Changes to a nanobody modelled against an XRE family transcriptional regulator

The starting design was a 118-residue nanobody, modelled against a helical face and adjoining loops of an XRE family transcriptional regulator from Eubacteriales. All structures were predictions, and each effect came from comparing computed interfaces, with nothing measured.

Target sequence: MGLEQRFGDRLKAIRLEHRMSQEDFARLLGTSKQVISRYETNQRTPKITVANRYAEILNVPISGLLGESCQPRKMEAAFDDFTCAIQSEIRGLTVENRQKLLEMARIFKLAQEQQKNTKE

Starting nanobody: QVQLVEYGGGSVQAGGYLRLSCVASGSISSFNMLGWYRQAPGKERELVASIFKKGVIFYADSVKGRFTISRDNAKNTVYLQMNSLKPEDTAVYYCAAFRYSGPRNAYWGQGTQVTVSS

In silico complex, binder last:
Amino acid sequence: MGLEQRFGDRLKAIRLEHRMSQEDFARLLGTSKQVISRYETNQRTPKITVANRYAEILNVPISGLLGESCQPRKMEAAFDDFTCAIQSEIRGLTVENRQKLLEMARIFKLAQEQQKNTKE
Amino acid sequence: QVQLVEYGGGSVQAGGYLRLSCVASGSISSFNMLGWYRQAPGKERELVASIFKKGVIFYADSVKGRFTISRDNAKNTVYLQMNSLKPEDTAVYYCAAFRYSGPRNAYWGQGTQVTVSS
């Protein structure tokens, strides 16, 4: 698995794909060239609200900036990390066992909805 | 597979205007960003104007106030209105479309020549 791309690496890749200078990119994102430079050199880690705002402006999914859901992320992305782990385990399963796993997921989901509906 | 074809290039005197069109062979609504780029002889291709899926527009400083990008999703067409043209605007102009997903992130047209004589 080598080194994973960080937020700054992905941000820089988007900027270069669009052939924008750091100054122009900063104007697009509503920040300064210095902040963009610090992100792109991984000297600064964005808060999730900043990452979400940039993702919205650039019209990319948040995973396009924070990476695949298969890697550890901040608390808000913990569900995506778990989903990615499940997909990894499914890859080696037979069709029969995939069906059993799907049925178990449906059972858990139904039970969860019943708990939600039963207050007190 | 999306093909992009540029129209509207040509020669004009300084102070004139041109309107470029970029027609896509498929829907442009799926692209994250559509843009116009230009490349003058001996220089790198540079961004001129871009429009994102949600309508955010960006202009290079050198063209701001003179050029206007727009799109018509129903016609799968992106436009560049170029006013108050200067000899420095002389270049091959390229339409580009960028999609975040899939194995190919960028689609480029073949380019159209714009020549502005003083």
């Amino acid at each position: 698995m080598g080194l994973e791309q960080r937020f700054g690496d992905r941000l820089k890749a988007i900027r270069l794909e669009h052939r924008m200078s750091q100054e122009d990119f900063a104007r697009l994102l509503g920040t300064s060239k210095q902040v963009i430079s610090r992100y792109e050199t991984n000297q600064r880690t964005p808060k999730i609200t900043v990452a979400n705002r940039y993702a919205e402006i650039l019209n990319v999914p948040i995973s396009g900036l924070l990476g695949e859901s298969c890697q550890p992320r901040k608390m808000e992305a913990a569900f995506d990390d778990f989903t990615c782990a499940i997909q990894s385990e499914i890859r080696g399963l037979t069709v029969e066992n995939r069906q059993k796993l799907l049925e178990m997921a449906r059972i858990f989901k139904l039970a969860q909805e019943q708990q939600k509906n039963t207050k007190e | 597979q999306v093909q992009l074809v540029e129209y509207g290039g040509g020669s004009v005197q300084a102070g004139g205007y041109l309107r470029l069109s970029c027609v896509a062979s498929g829907s442009i609504s799926s692209f994250n960003m559509l843009g116009w780029y230009r490349q003058a002889p001996g220089k790198e291709r540079e961004l001129v104007a871009s429009i994102f899926k949600k309508g955010v527009i960006f202009y290079a400083d050198s063209v701001k106030g003179r050029f206007t990008i727009s799109r018509d999703n129903a016609k799968n067409t992106v436009y560049l209105q170029m006013n108050s043209l200067k000899p420095e605007d002389t270049a091959v102009y390229y339409c580009a479309a960028f999609r975040y997903s899939g194995p190919r992130n960028a689609y480029w047209g073949q380019g159209t020549q714009v020549t502005v004589s003083s």

Numbering is sequential along each chain and follows no antibody scheme. The nanobody's CDR2 laid Phe52 and Phe58 against the target's Leu28 and its neighbours. In CDR1, Asn32 hydrogen-bonded to the backbone of target Asn59, while CDR3 placed Phe98 against target Glu17 and His18, and Tyr100 against Val60. From the framework, Tyr37 hydrogen-bonded to the target's His18 backbone and Asp61 formed a salt bridge with its Arg27. Each candidate was built from, and compared with, the best design so far, called the parent sequence.

In our computational screen, F58H was predicted to weaken binding. Phe58 had rested on the target's Met20, Asp24, Arg27 and Leu28, and with histidine no reliable pose emerged. The smaller, more polar ring probably suited the greasy methionine and leucine less well.

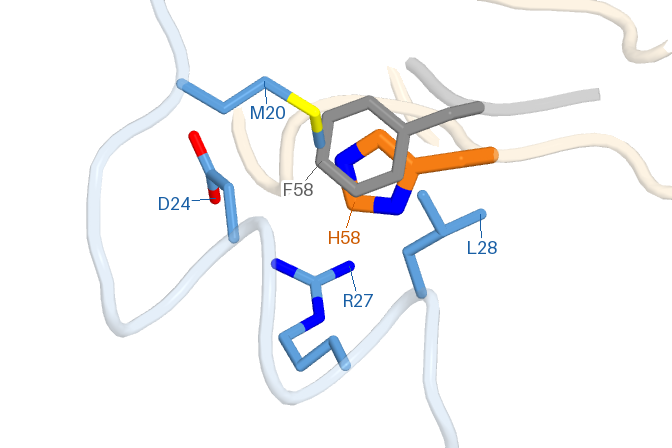
F58H beside target Met20, Asp24, Arg27 and Leu28, with the old side chain gray, the new one orange and target residues blue. These views use one predicted model apiece and draw its polar contacts as dashes; the discussion ignores those that don't recur across predictions.

Introducing N32Y, F52Y and F58M together gave a decline in predicted binding. They altered the hydrogen-bond partner of target Asn59 and both CDR2 rings touching Leu28. The complex could not be modelled with confidence, and no single change could be blamed.

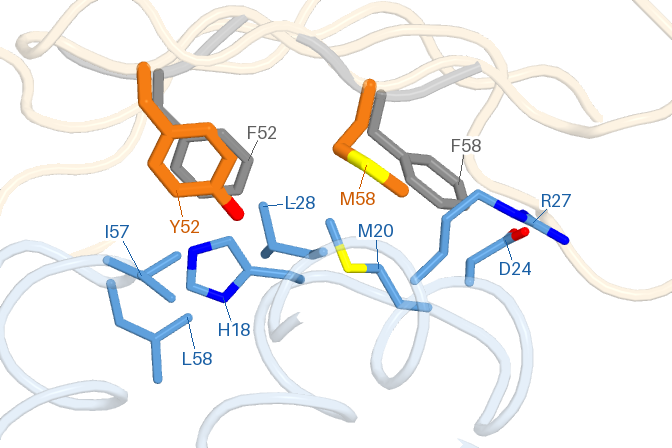
F58M and F52Y near target His18, Met20, Leu28 and Leu58.

The predicted affinity of the K54R, V56T and F98W variant came out ahead, and it became the parent sequence. Trp98 kept the old ring's contacts with target Glu17 and His18, reached Val60, and hydrogen-bonded to Glu17, which phenylalanine's side chain cannot do. Arg54 settled against target Asn59, which lysine had only grazed, while Thr56 stayed as peripheral as valine. Tryptophan offered a plausible explanation, but was not tested alone.

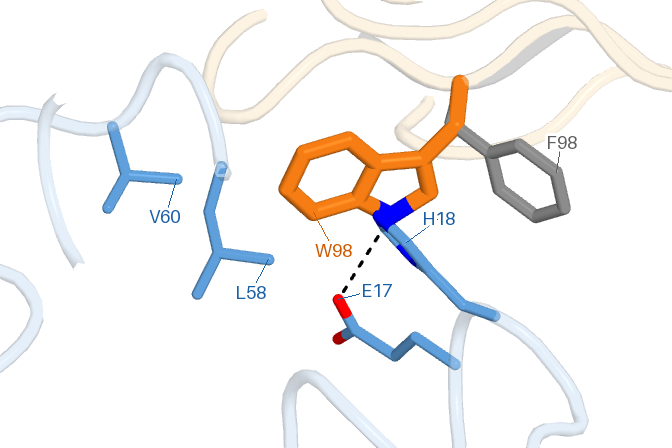
F98W near target Glu17, His18 and Val60, with the old binder overlaid on the new pose.

For R54K, W98F and R104P together, the prediction was a setback. Phe98 lacked tryptophan's hydrogen bond to target Glu17 and its contact with Val60. This may have outweighed a new salt bridge from Lys54 to target Glu56 and new contacts from Tyr100 to target His18. Position 104 made no lasting contact either way, though proline could have altered CDR3's shape.

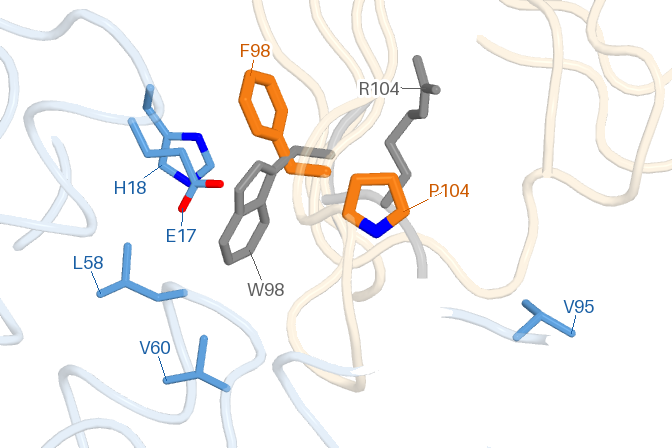
W98F and R104P with target Glu17, His18, Val60 and Val95.

Y100L was predicted to weaken binding sharply. In the parent sequence, Tyr100 lay across the target's Val60, Pro61 and Gly64, whereas the leucine candidate had no dependable pose. Hydrophobic character alone seemed insufficient, perhaps because a branched side chain could not cover the surface as a flat ring did.

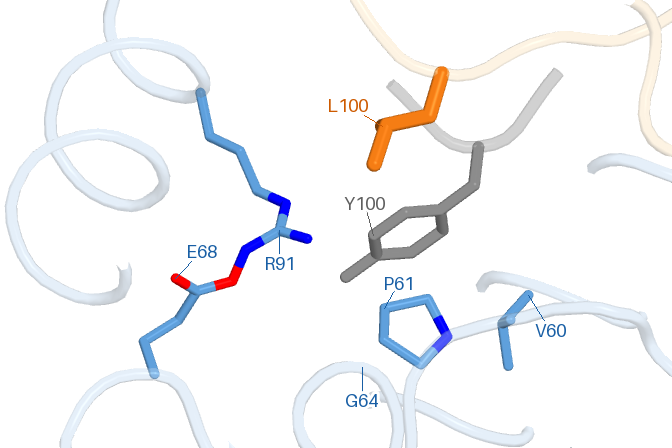
Y100L overlaid on the earlier pose, near target Val60, Pro61 and Gly64.

Introducing Y100G brought a steep decline in modelled binding, and the nanobody's placement became uncertain. Glycine left no side chain to cover target Val60, Pro61 and Gly64, and may also have loosened CDR3.

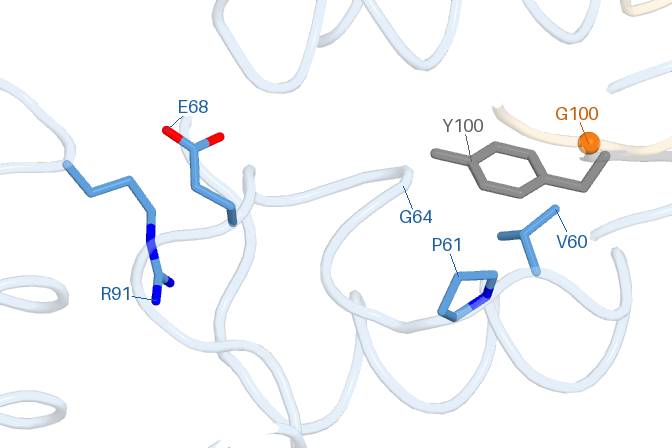
Y100G near target Val60, Pro61 and Gly64.

The computed affinity of the A106T variant came out ahead of the parent sequence, and the change was kept. Alanine at this CDR3 position had made no steady contact, and threonine only brushed target Glu17. Elsewhere, framework Arg45 no longer sat near the like-charged target Arg19. Relief of that repulsion may have helped, but the contacts explained little.

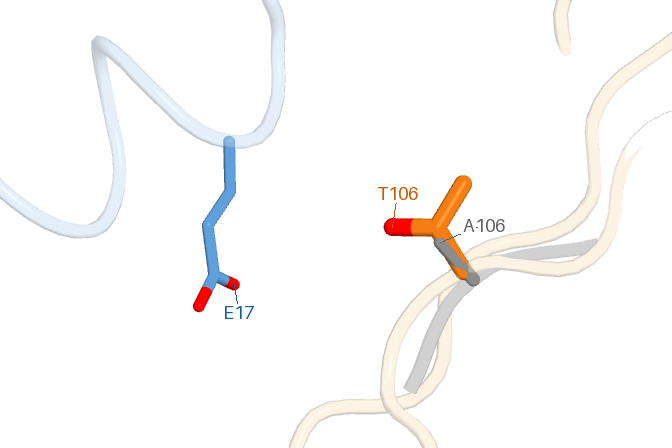
A106T beside target Glu17.

Taken together, N32R, R54K and F58W were a large predicted setback, with no trustworthy pose. Two changes affected residues touching target Asn59, and the third enlarged the ring on Met20 and Leu28. Crowding was possible at position 32 or 58, but the effects could not be separated.

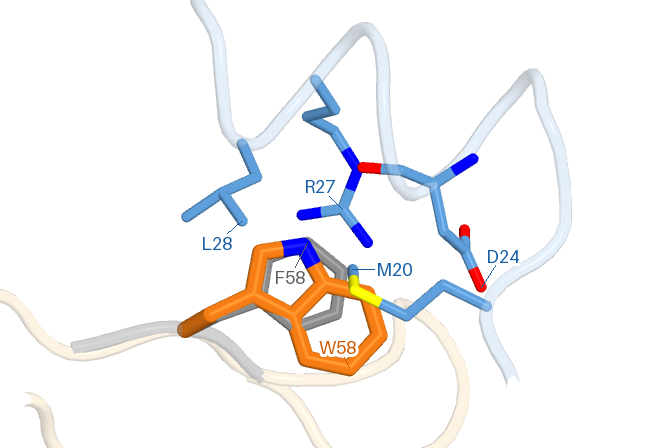
F58W overlaid on the earlier pose, near target Met20, Asp24, Arg27 and Leu28.

In the screen, F52L, R54K and F58Y together were predicted to weaken binding greatly. Phe52 had touched the target's His18, Leu28 and Leu58, so leucine removed one interface ring while tyrosine added polarity to the one beside it. Without a convincing pose, each change's share remained unknown.

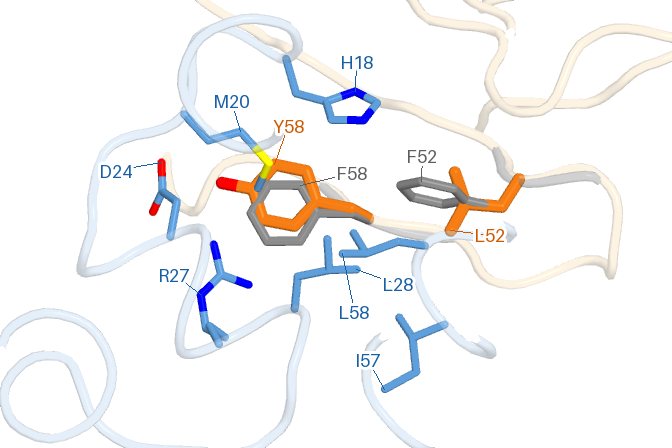
F58Y and F52L overlaid on the earlier pose, near target His18, Met20, Leu28 and Leu58.

Introducing N32W, F58D and N105Y produced a large decline in expected binding and no reliable pose. Bulky rings replaced the asparagines that had touched target Asn59 and Glu17. Aspartate at 58 would have brought a negative charge to a partly hydrophobic patch beside target Asp24, a likely but unisolated cost.

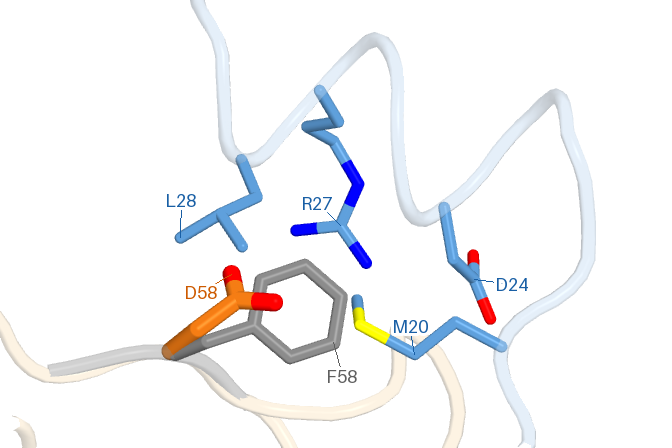
F58D overlaid on the earlier pose, near target Met20, Asp24, Arg27 and Leu28.

The predicted affinity of the N32Q variant came out about even, so the parent sequence stood. The longer glutamine still touched target Asn59 but lost the hydrogen bond to its backbone. The nanobody's Lys53 also slipped off Asn59, while Arg54 gained a backbone hydrogen bond with it, which may have compensated.

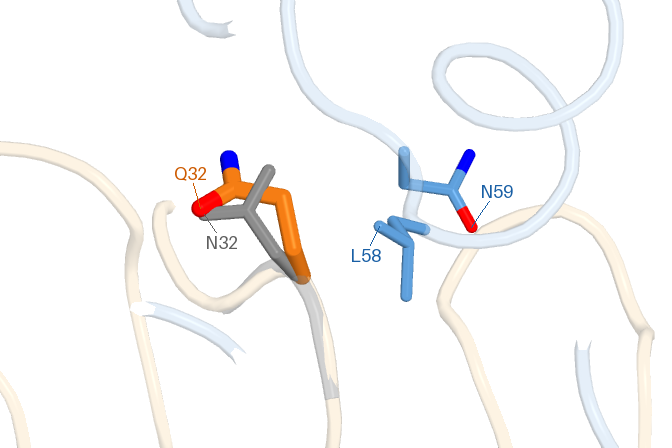
N32Q near target Leu58 and Asn59, with the old binder overlaid on the new pose.

For Y100R, the prediction was a major setback. Arginine touched target Ile14 and hydrogen-bonded to the Gly64 backbone, and the nanobody's Asn105 gained a hydrogen bond to target Glu17. However, the packing on Val60 and Pro61 was gone. Together with leucine and glycine, this suggested that tyrosine's broad ring was hard to replace.

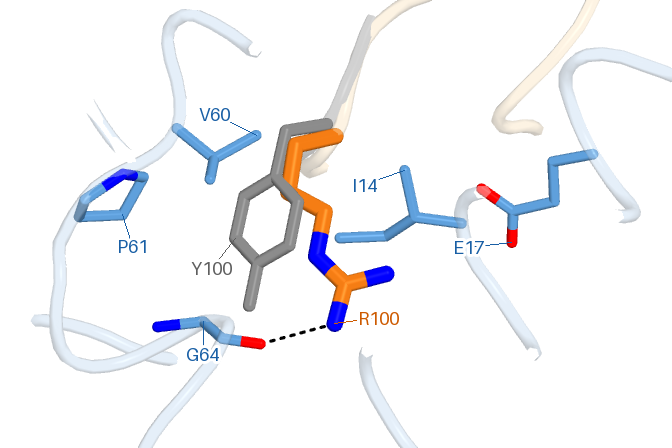
Y100R among target Ile14, Glu17, Val60, Pro61 and Gly64.

F58Y on its own was predicted to weaken binding. Tyrosine hydrogen-bonded to target Asp24 and Arg27, but no longer packed against Arg27, and the backbone hydrogen bond between the nanobody's Tyr59 and that arginine disappeared. As with histidine, a more polar ring seemed to fit less well, even though this one found polar partners.

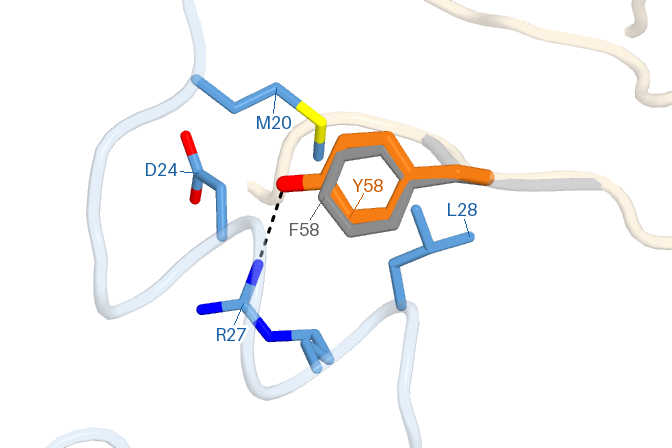
F58Y near target Met20, Asp24, Arg27 and Leu28, with the old binder overlaid on the new pose.

Introducing F52Y alone gave an improvement in predicted binding, and it was carried forward. The ring kept its contacts with target His18, Leu28 and Leu58 while gaining a hydrogen bond to His18. Here the hydroxyl apparently found a partner without disturbing the packing. The earlier decline with N32Y and F58M had therefore been a poor guide to this change.

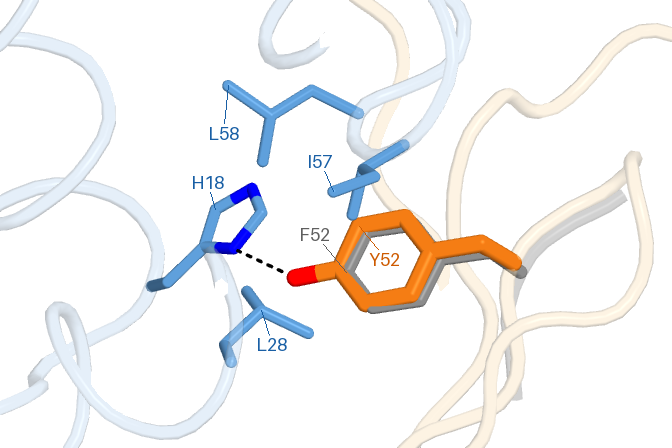
F52Y beside target His18, Leu28, Ile57 and Leu58.

The modelled affinity of the R104I variant came out roughly level, and arginine was retained. Arg104 had held no steady contact, whereas isoleucine touched the target's Leu102. That hydrophobic contact, away from the main site, seemed to add little.

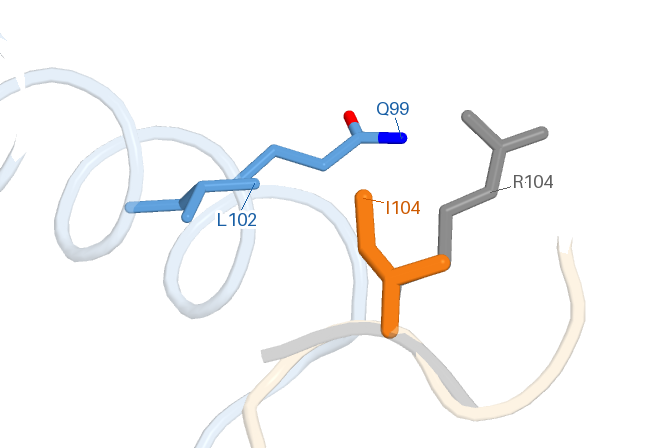
R104I near target Gln99 and Leu102, with the old binder overlaid on the new pose.

S101D amounted to a neutral change in the prediction and was not kept. Neither serine nor aspartate at this CDR3 position stayed in contact with the target, which probably explained why the added charge mattered so little.

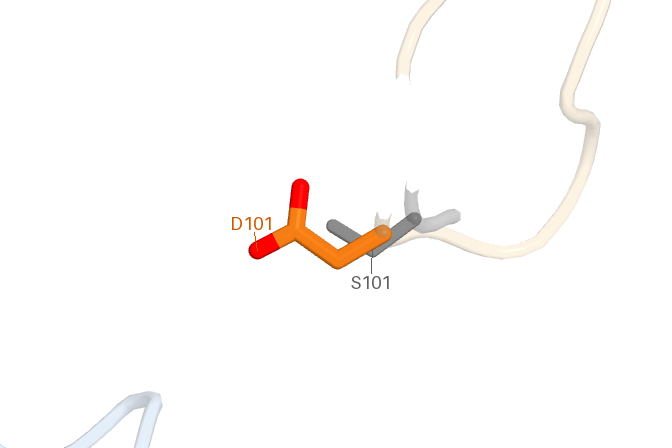
S101D, with no target residue close enough to draw.

In the screen, G102D was predicted to strengthen binding, and it entered the parent sequence. Neither residue at the nanobody's position 102 touched the target steadily. However, Arg104 now formed a salt bridge with target Glu17, and Asn32 gained a further hydrogen bond to target Asn59. Replacing a flexible glycine may have steadied CDR3 in a useful shape, though the contacts did not establish this.

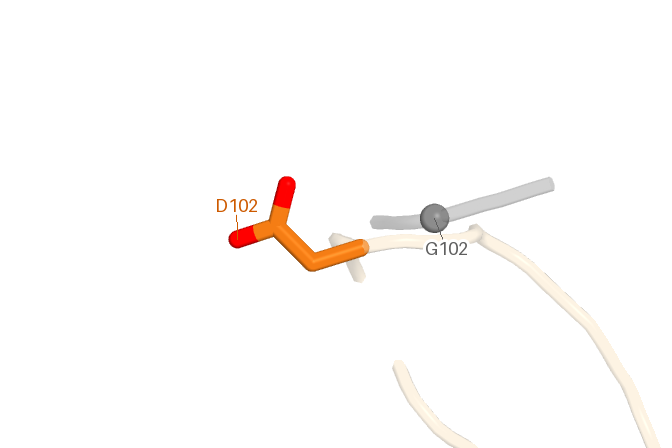
G102D, with no target residue within drawing range.

That candidate was the best overall, carrying F52Y, K54R, V56T, F98W, G102D and A106T. Its interface was modelled with confidence, and its predicted binding was far better than that of the starting design.

Final nanobody: QVQLVEYGGGSVQAGGYLRLSCVASGSISSFNMLGWYRQAPGKERELVASIYKRGTIFYADSVKGRFTISRDNAKNTVYLQMNSLKPEDTAVYYCAAWRYSDPRNTYWGQGTQVTVSS

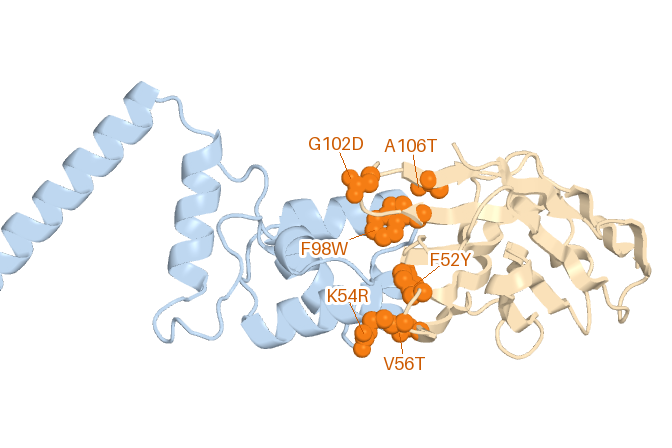
The final complex, with the target pale blue, the nanobody pale orange and the side chains that differ from the start as orange spheres.

For this target, the predictions favored an interface carried by aromatic side chains at nanobody positions 52, 58, 98 and 100. Position 58 preferred plain phenylalanine against target Met20 and Leu28, while 52 preferred tyrosine, which both covered the target's leucines and hydrogen-bonded to His18. Position 100 needed tyrosine, among the residues tried, to span target Val60, Pro61 and Gly64. Tryptophan at 98 combined packing with a hydrogen bond to target Glu17, although its support came only from combined changes.

Around those rings, the predictions favored an amide at 32 facing target Asn59, with asparagine and glutamine about equal, and they favored Asp102 and Thr106 in CDR3, probably for indirect reasons. Salt bridges from Asp61 to target Arg27 and from Arg104 to target Glu17 completed the final model. The changes to avoid were more polar rings at 58, a small, aliphatic or charged residue at 100, and new hydrogen bonds gained at the expense of existing packing.